# A nanobody against a hemerythrin domain-containing protein

The target was a hemerythrin domain-containing protein from a Fulvivirga species: MRRHPSLIPLSRFHRSILFVALMVKKNAPAIQGYPTLLEDKTAYAFDFYNEKLKKHFEVEQQILFPQIAGKDQALDELIREMVQERVHLDNLFMKLQSRNVSEKQLNHLGNTLEKHIRKEERIFFQKIQQVFTSEELDQLKL

The starting binder was a nanobody: QVQLQESGGGLVQAGGSLRLSCAASGSSISNNAVGWYRQAPGKQREFVAISYKGLILYAGSVKGRFTISRDNAKNTVYLQMNSLEPEDTAVYYCNVFINGVEYWGQGTQVTVSA

Predicted structure:
């Protein structure tokens, strides 16, 4: 199922999130201009969270989720799962503020973030498009 | 040790109202996800409501009739249930998600008679 135009801006940003998730993992590729040392990766992840990711999560939670909740029991269960994963992710990112995190902790954050975003794209957004008609999705106000 | 204690359940006629309370101890609910779930006999536990950082969501079956709220100073979560129907009969559980761990109360019975 192709991504509905109303969801495309969110899906485009998810690709940026997946790149950040990759770059903070233990096995991140060495790319010039991107962090390689644990301390630098930690700062990179925390700055991304505060500058961009929190706003993206707020748009989804404050604007998208209320418009799609209540129509389908299975979709409502997915929304609940997404929120629970967001609570966990928010906690993992906030631990980076101390700058006293291990490589294992940062790698776990990267893997957790990747799994969450792939679930959002492959399961959650697909379910939204199955529950709502194209005309209903045209009415989303994002 | 985090502990949750629900109260406010009981027997009510269809169309009536109940207010459930969930007192948390051992940790603060501030800045944490809180929710209500229910389990009818022979069914799986199902989502009722969740609140997290300004987000409030309801299951479709209760939207417009139930209201989740919290009082962080009292460390307590509430569920106001209006226009109750026999299908709302279940054990109601509060839930909080603190430091990566889900905590559940023991549950409170709500019975809605026709």
């Amino acid at each position: 199922m192709r991504r509905h135009p109303s969801l495309i801006p969110l899906s485009r940003f998810h690709r940026s999130i997946l790149f950040v998730a990759l770059m903070v993992k233990k096995n991140a590729p060495a790319i010039q201009g991107y962090p390689t040392l644990l301390e630098d990766k930690t700062a990179y992840a925390f700055d991304f969270y505060n500058e961009k990711l929190k706003k993206h999560f707020e748009v989804e939670q404050q604007i998208l989720f209320p418009q799609i909740a209540g129509k389908d029991q299975a979709l409502d269960e997915l929304i609940r799962e997404m929120v629970q994963e967001r609570v966990h992710l928010d906690n993992l990112f906030m631990k980076l503020q101390s700058r006293n995190v291990s490589e294992k902790q940062l790698n776990h954050l990267g893997n957790t973030l990747e799994k969450h975003i792939r679930k959002e794209e492959r399961i959650f957004f697909q379910k939204i498009q199955q529950v709502f008609t194209s005309e209903e999705l045209d009415q989303l106000k994002l | 040790q985090v502990q949750l204690q629900e109260s406010g359940g009981g027997l009510v006629q269809a169309g009536g109202s109940l207010r459930l309370s969930c007192a948390a101890s051992g940790s603060s609910i501030s800045n944490n996800a809180v929710g209500w779930y229910r389990q009818a006999p022979g069914k799986q536990r199902e989502f009722v409501a969740i609140s997290y950082k300004g987000l409030i969501l309801y299951a479709g079956s209760v939207k417009g009739r139930f209201t989740i709220s919290r009082d962080n100073a009292k460390n307590t979560v509430y569920l106001q249930m209006n226009s109750l129907e026999p299908e709302d009969t279940a054990v109601y559980y509060c839930n909080v998600f603190i430091n990566g761990v889900e905590y559940w109360g023991q549950g409170t019975q709500v019975t809605v008679s026709a």

Numbering is sequential along each chain rather than by an antibody scheme. All structures and binding effects described here were computed, not measured.

The site was largely helical. Target Val83 and Val87 formed a hydrophobic centre covered by binder Ile50, Tyr52, Leu55 and Phe97, while target Phe65, Pro66 and Ile79 met binder Leu57. Around these patches lay the target's polar Gln62, Arg80, Gln84, His88 and Asp90. Each round mutated the incumbent, the best design so far.

## Round 1: A33V and Y52N

For binding to the target, A33V with Y52N was predicted to be harmful. Binder Ala33 had grazed target Val87, while Tyr52 had covered target Val83 and Val87 and hydrogen-bonded to Asp90. The variant could not be placed reliably, but asparagine probably lacked the ring's reach.

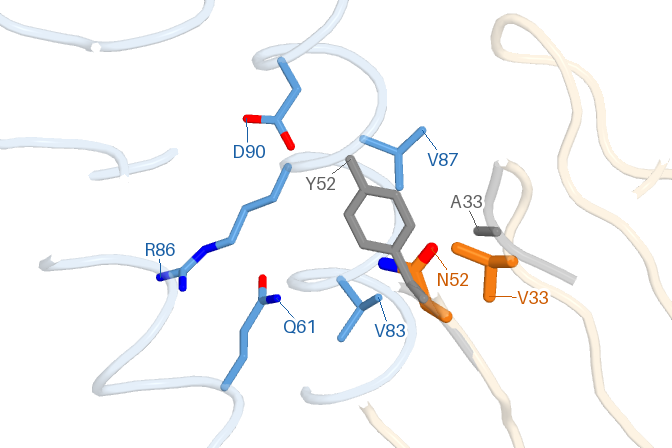
Y52N and A33V near target Val83, Val87 and Asp90, with old side chains gray, new ones orange and target residues blue. Only one of the repeated predictions is pictured each time, with dashes for its possible hydrogen bonds; the discussion ignores those that don't recur across predictions.

## Round 2: L57I and E102M

The L57I/E102M variant showed poorer predicted binding. Its placement was uncertain. Isoleucine's different branching may have fitted target Phe65, Pro66 and Ile79 less well, and methionine was unlikely to keep binder Glu102's hydrogen bond to target Gln84.

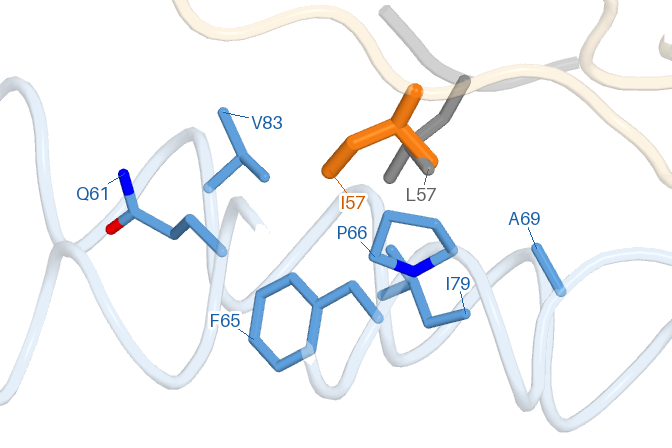
L57I beside target Phe65, Pro66 and Ile79.

## Round 3: G54L and L57Y

With G54L and L57Y, engagement was expected to be severely impaired. Binder Gly54 had only brushed target Gln62, whereas Leu57 had occupied the target's Phe65 patch. Either larger replacement might have caused crowding, though no dependable structure emerged.

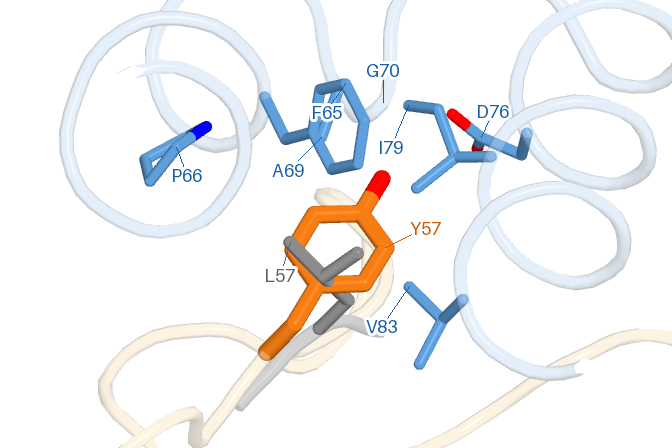
L57Y beside target Phe65, Pro66 and Ile79.

## Round 4: N95Q and F97H

N95Q with F97H was computed to harm binding. Binder position 95 lost its faint contact with target Gln84. Binder His97 stayed against target Gln84 and Val87, hydrogen-bonding to the former, but gave up phenylalanine's contact with His88. The new bond apparently did not compensate.

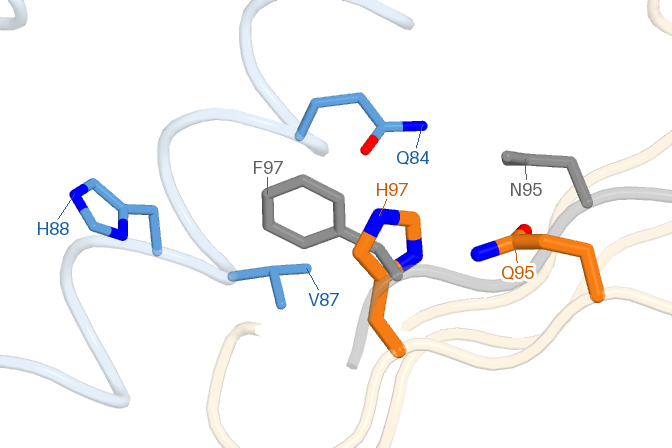
F97H and N95Q near target Gln84, Val87 and His88.

## Round 5: I56A and G100N

The I56A/G100N variant showed better predicted binding and became the incumbent. In CDR3, Asn100 rested against target His88, which glycine had only grazed; position 56 made no lasting contact either way. Binder Ile50 and Tyr52 gained target Arg80 and Arg86, respectively, while Leu55 left target Val83. Either the His88 contact or a resettled CDR2 could have helped.

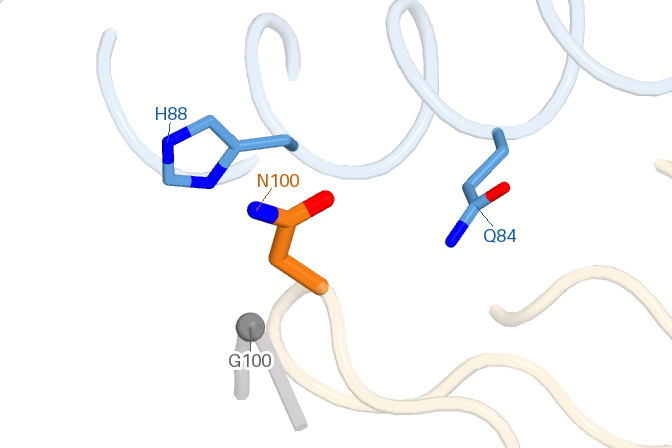
G100N near target Gln84 and His88.

## Round 6: F97E and N100Y

With F97E and N100Y, engagement was expected to be preserved, and the incumbent stayed. Binder Glu97 retained contact with target Gln84 and added a hydrogen bond to His88, against which binder Tyr100 lay as asparagine had. Gains and losses elsewhere may have cancelled out.

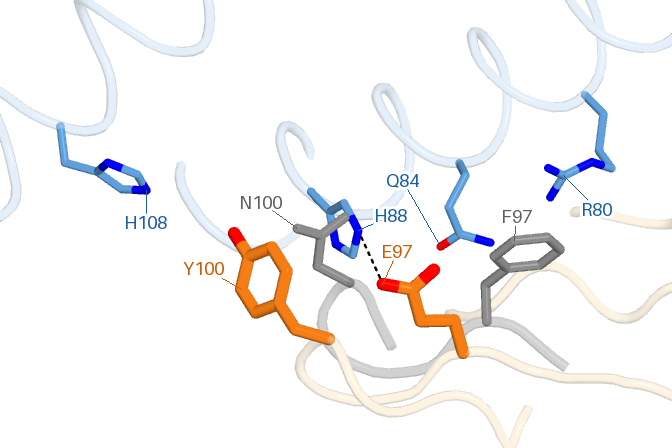
F97E and N100Y near target Gln84 and His88.

## Round 7: V34G and G54R

For binding, V34G with G54R was predicted to be beneficial, and both were carried forward. Where glycine had brushed target Gln62, binder Arg54 formed a salt bridge with target Glu58. Binder Leu55 regained target Val83, although Lys53 lost its backbone hydrogen bond to target Gln62. The charge pair was a plausible cause, but V34G, away from the interface, might have acted indirectly.

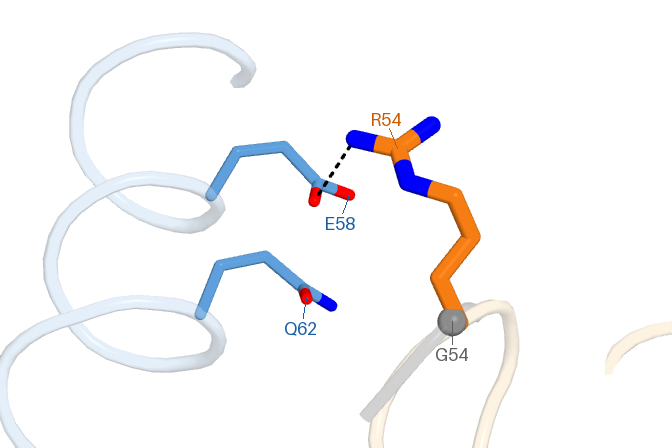
G54R near target Glu58 and Gln62.

## Round 8: L57Y and N100Q

The L57Y/N100Q variant showed much poorer modelled binding. Both positions kept their packing and gained hydrogen bonds, Tyr57 to the backbone of target Gln61 and Gln100 to target His88. However, binder Arg54, Leu55 and Glu102 lost their respective links to target Glu58, Val83 and Gln84. Tyrosine, which also reached target Ile79 and Val83, may have displaced its neighbours.

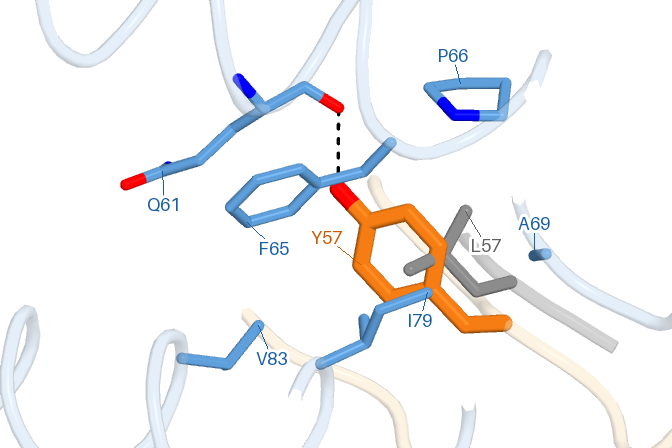
L57Y among target Gln61, Phe65, Pro66 and Val83.

## Round 9: K53N and E102A

With K53N and E102A, engagement was expected to be greatly impaired. Binder Lys53 had formed a salt bridge with target Asp90, and Glu102 another with target Arg80, plus a hydrogen bond to Gln84. Neither replacement held a contact, suggesting that at least one of these polar anchors mattered.

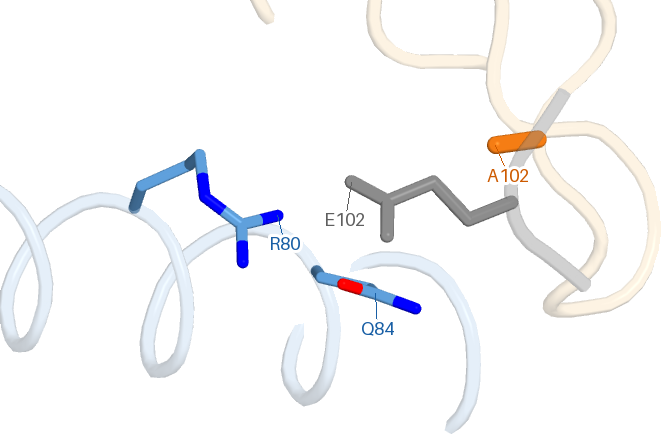
E102A opposite target Arg80 and Gln84.

## Round 10: N32D and Y52L

N32D with Y52L was computed to be very harmful to binding. Binder Asn32 had lain against target Val87, and Tyr52 had spanned target Val83, Arg86 and Val87 while bonding to Asp90. No reliable arrangement emerged; the lost phenol ring and a new charge beside valine were both possible causes.

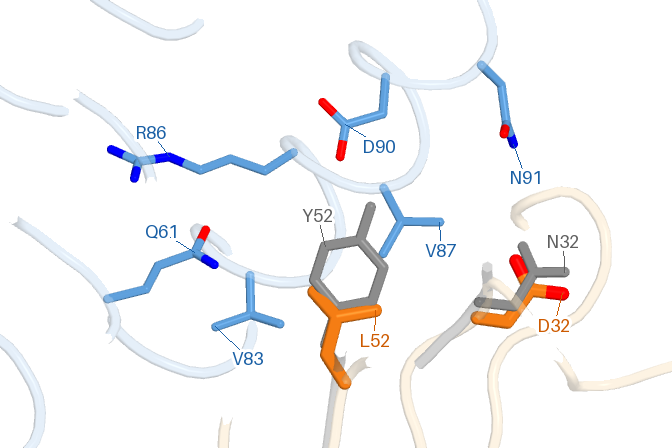
Y52L and N32D near target Val83, Arg86, Val87 and Asp90.

## Round 11: Y58W and E102Y

The Y58W/E102Y variant showed far poorer predicted binding. Binder Trp58 lost tyrosine's light touch on target Ala69 and Gly70. Binder Tyr102 hydrogen-bonded to target Arg80 and Gln84 but lacked glutamate's salt bridge. Neutral bonds may have been poor substitutes, or tryptophan too bulky.

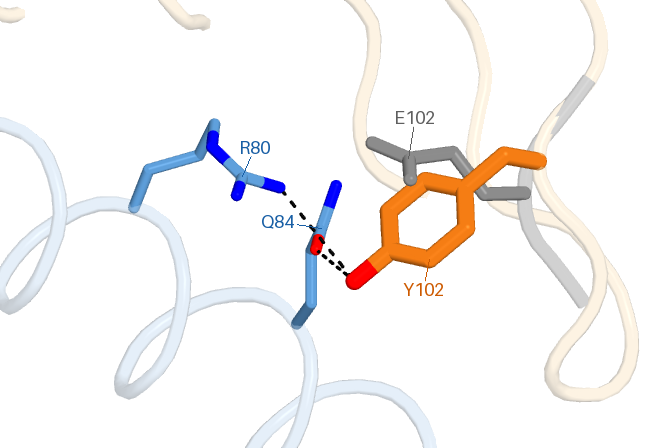
E102Y opposite target Arg80 and Gln84.

## Round 12: Y52Q and Y58W

With Y52Q and Y58W, engagement was expected to be badly impaired. The complex could not be modelled confidently. Glutamine could offer a hydrogen bond, but hardly tyrosine's broad cover of target Val83, Arg86 and Val87. Y58W, at the rim, again could have shared the blame.

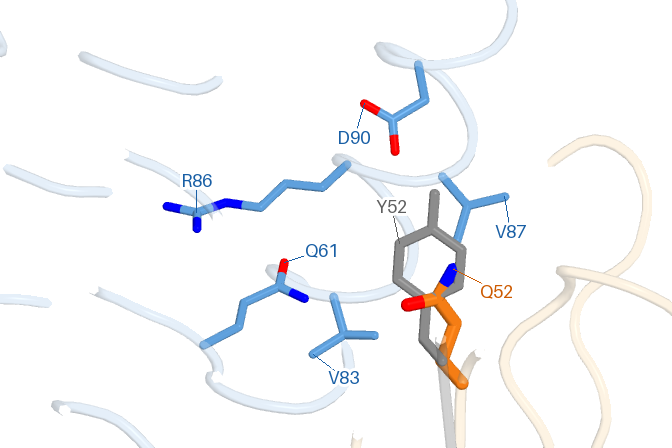
Y52Q near target Val83, Arg86, Val87 and Asp90.

## Round 13: N32G and F97Y

For binding, N32G with F97Y was predicted to be beneficial, and the variant became the incumbent. Binder Gly32 only skimmed target Val87, where asparagine had rested, and Tyr97 covered target Gln84 and Val87 as phenylalanine had. These contacts did not explain the gain.

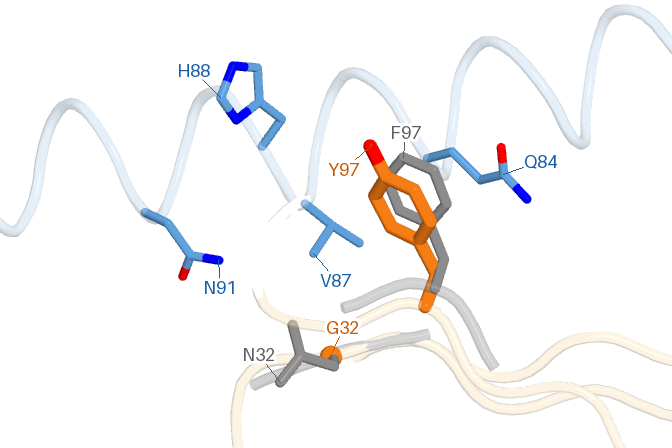
F97Y and N32G near target Gln84, Val87 and His88.

## Round 14: R54Y and L57D

The R54Y/L57D variant showed much poorer computed binding. In this incumbent, Arg54 bonded through its backbone to target Gln62; tyrosine made no lasting contact. Binder Asp57 lost leucine's contact with target Ala69 and set a carboxylate against the target's nonpolar Phe65 and Pro66, probably at a high cost in desolvation.

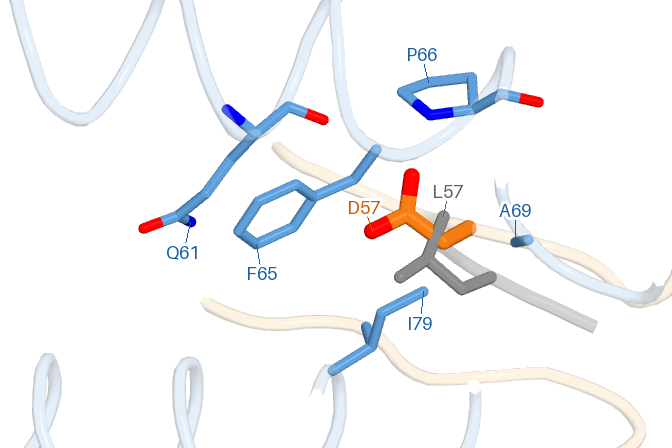
L57D beside target Phe65, Pro66 and Ala69.

## Round 15: A59V and Y97L

With A59V and Y97L, engagement was expected to be impaired. Binder position 59 remained marginal, near target Gly70, and Leu97 met target Gln84 and Val87 as tyrosine had. The contacts offered no clear reason for the decline.

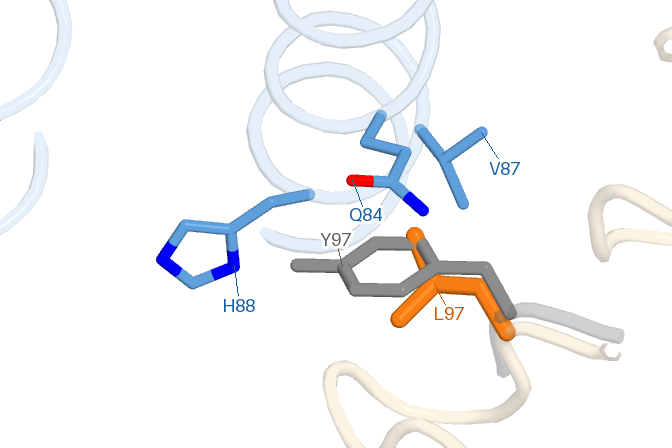
Y97L near target Gln84, Val87 and His88.

## Round 16: I50V and Y58N

I50V with Y58N was predicted to be inconsequential for binding, and neither was kept. The shorter binder Val50 scarcely reached target Val83, against which isoleucine had rested, and Asn58 still brushed target Ala69. Neither original contact appeared decisive.

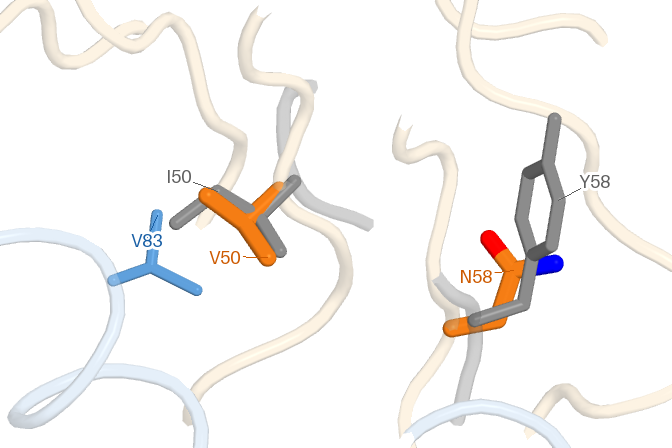
I50V and Y58N with target Val83.

## Round 17: R54T and Y97F

The R54T/Y97F variant showed essentially unchanged predicted binding, so the incumbent stood. Binder Thr54 hydrogen-bonded to target Gln62, as arginine's backbone had, and Phe97 stayed on target Gln84 and Val87. Unless the effects offset each other, neither arginine's charge nor tyrosine's hydroxyl was essential.

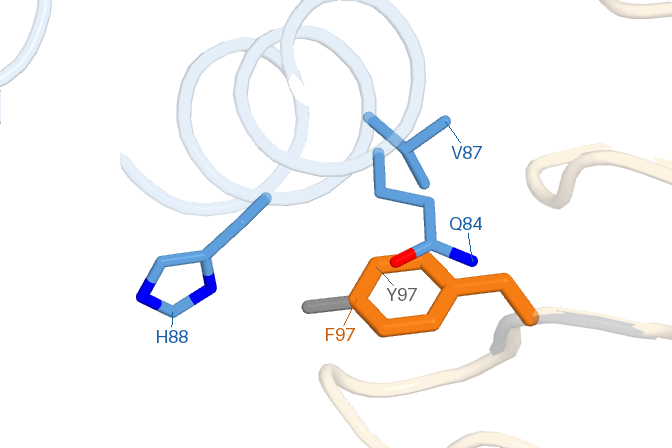
Y97F near target Gln84, Val87 and His88.

## Round 18: I50L and L57R

With I50L and L57R, engagement was expected to be severely impaired. No trustworthy placement was found. Arginine probably suited target Phe65, Pro66 and Ala69 poorly compared with leucine, although reshaping binder position 50 against target Val83 may also have hurt.

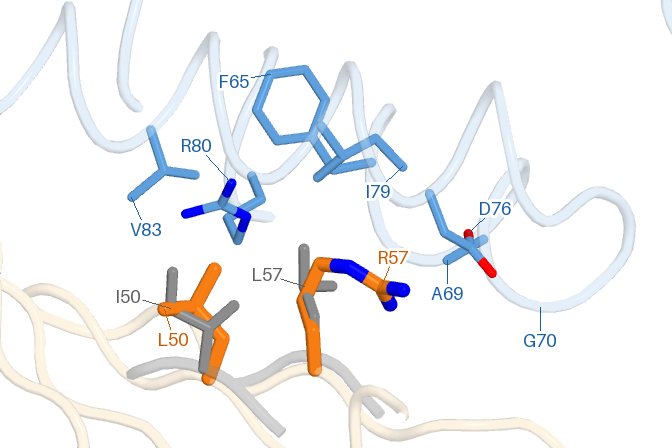
L57R and I50L near target Phe65, Ala69, Ile79 and Val83.

## The final design and what the site favored

The best design came from round 13 and carried N32G, V34G, G54R, I56A, F97Y and G100N: QVQLQESGGGLVQAGGSLRLSCAASGSSISNGAGGWYRQAPGKQREFVAISYKRLALYAGSVKGRFTISRDNAKNTVYLQMNSLEPEDTAVYYCNVYINNVEYWGQGTQVTVSA

Its predicted binding was far better than that of the starting nanobody, with moderate confidence in the modelled interface.

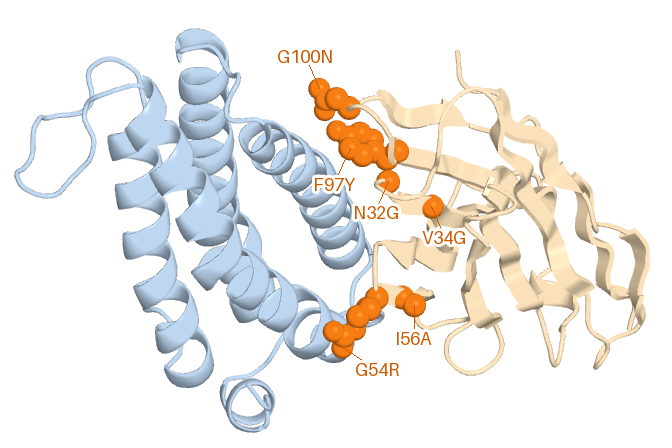
The final complex, with the target pale blue, the binder pale orange and mutated side chains as orange spheres.

The predictions favored a hydrophobic core with polar anchors, although paired mutations left individual roles inferred. In the binder's CDR2, this meant tyrosine at 52, covering target Val83, Arg86 and Val87 and bonding to Asp90, and leucine at 57, against target Phe65 and Pro66. Binder Lys53 and Glu102 supplied complementary charges near target Asp90 and Arg80, with Glu102 bonding to target Gln84. Tyrosine or phenylalanine suited binder position 97, though glutamate was tolerated alongside N100Y. Also favored were a side chain at 100 that reached target His88 and arginine or threonine at 54, near target Gln62.

Every variant that replaced binder Tyr52, Lys53, Leu57 or Glu102 was predicted to bind less well. The changes to avoid were therefore shrinking position 52, adding bulk or charge at 57, and neutralizing the charged anchors.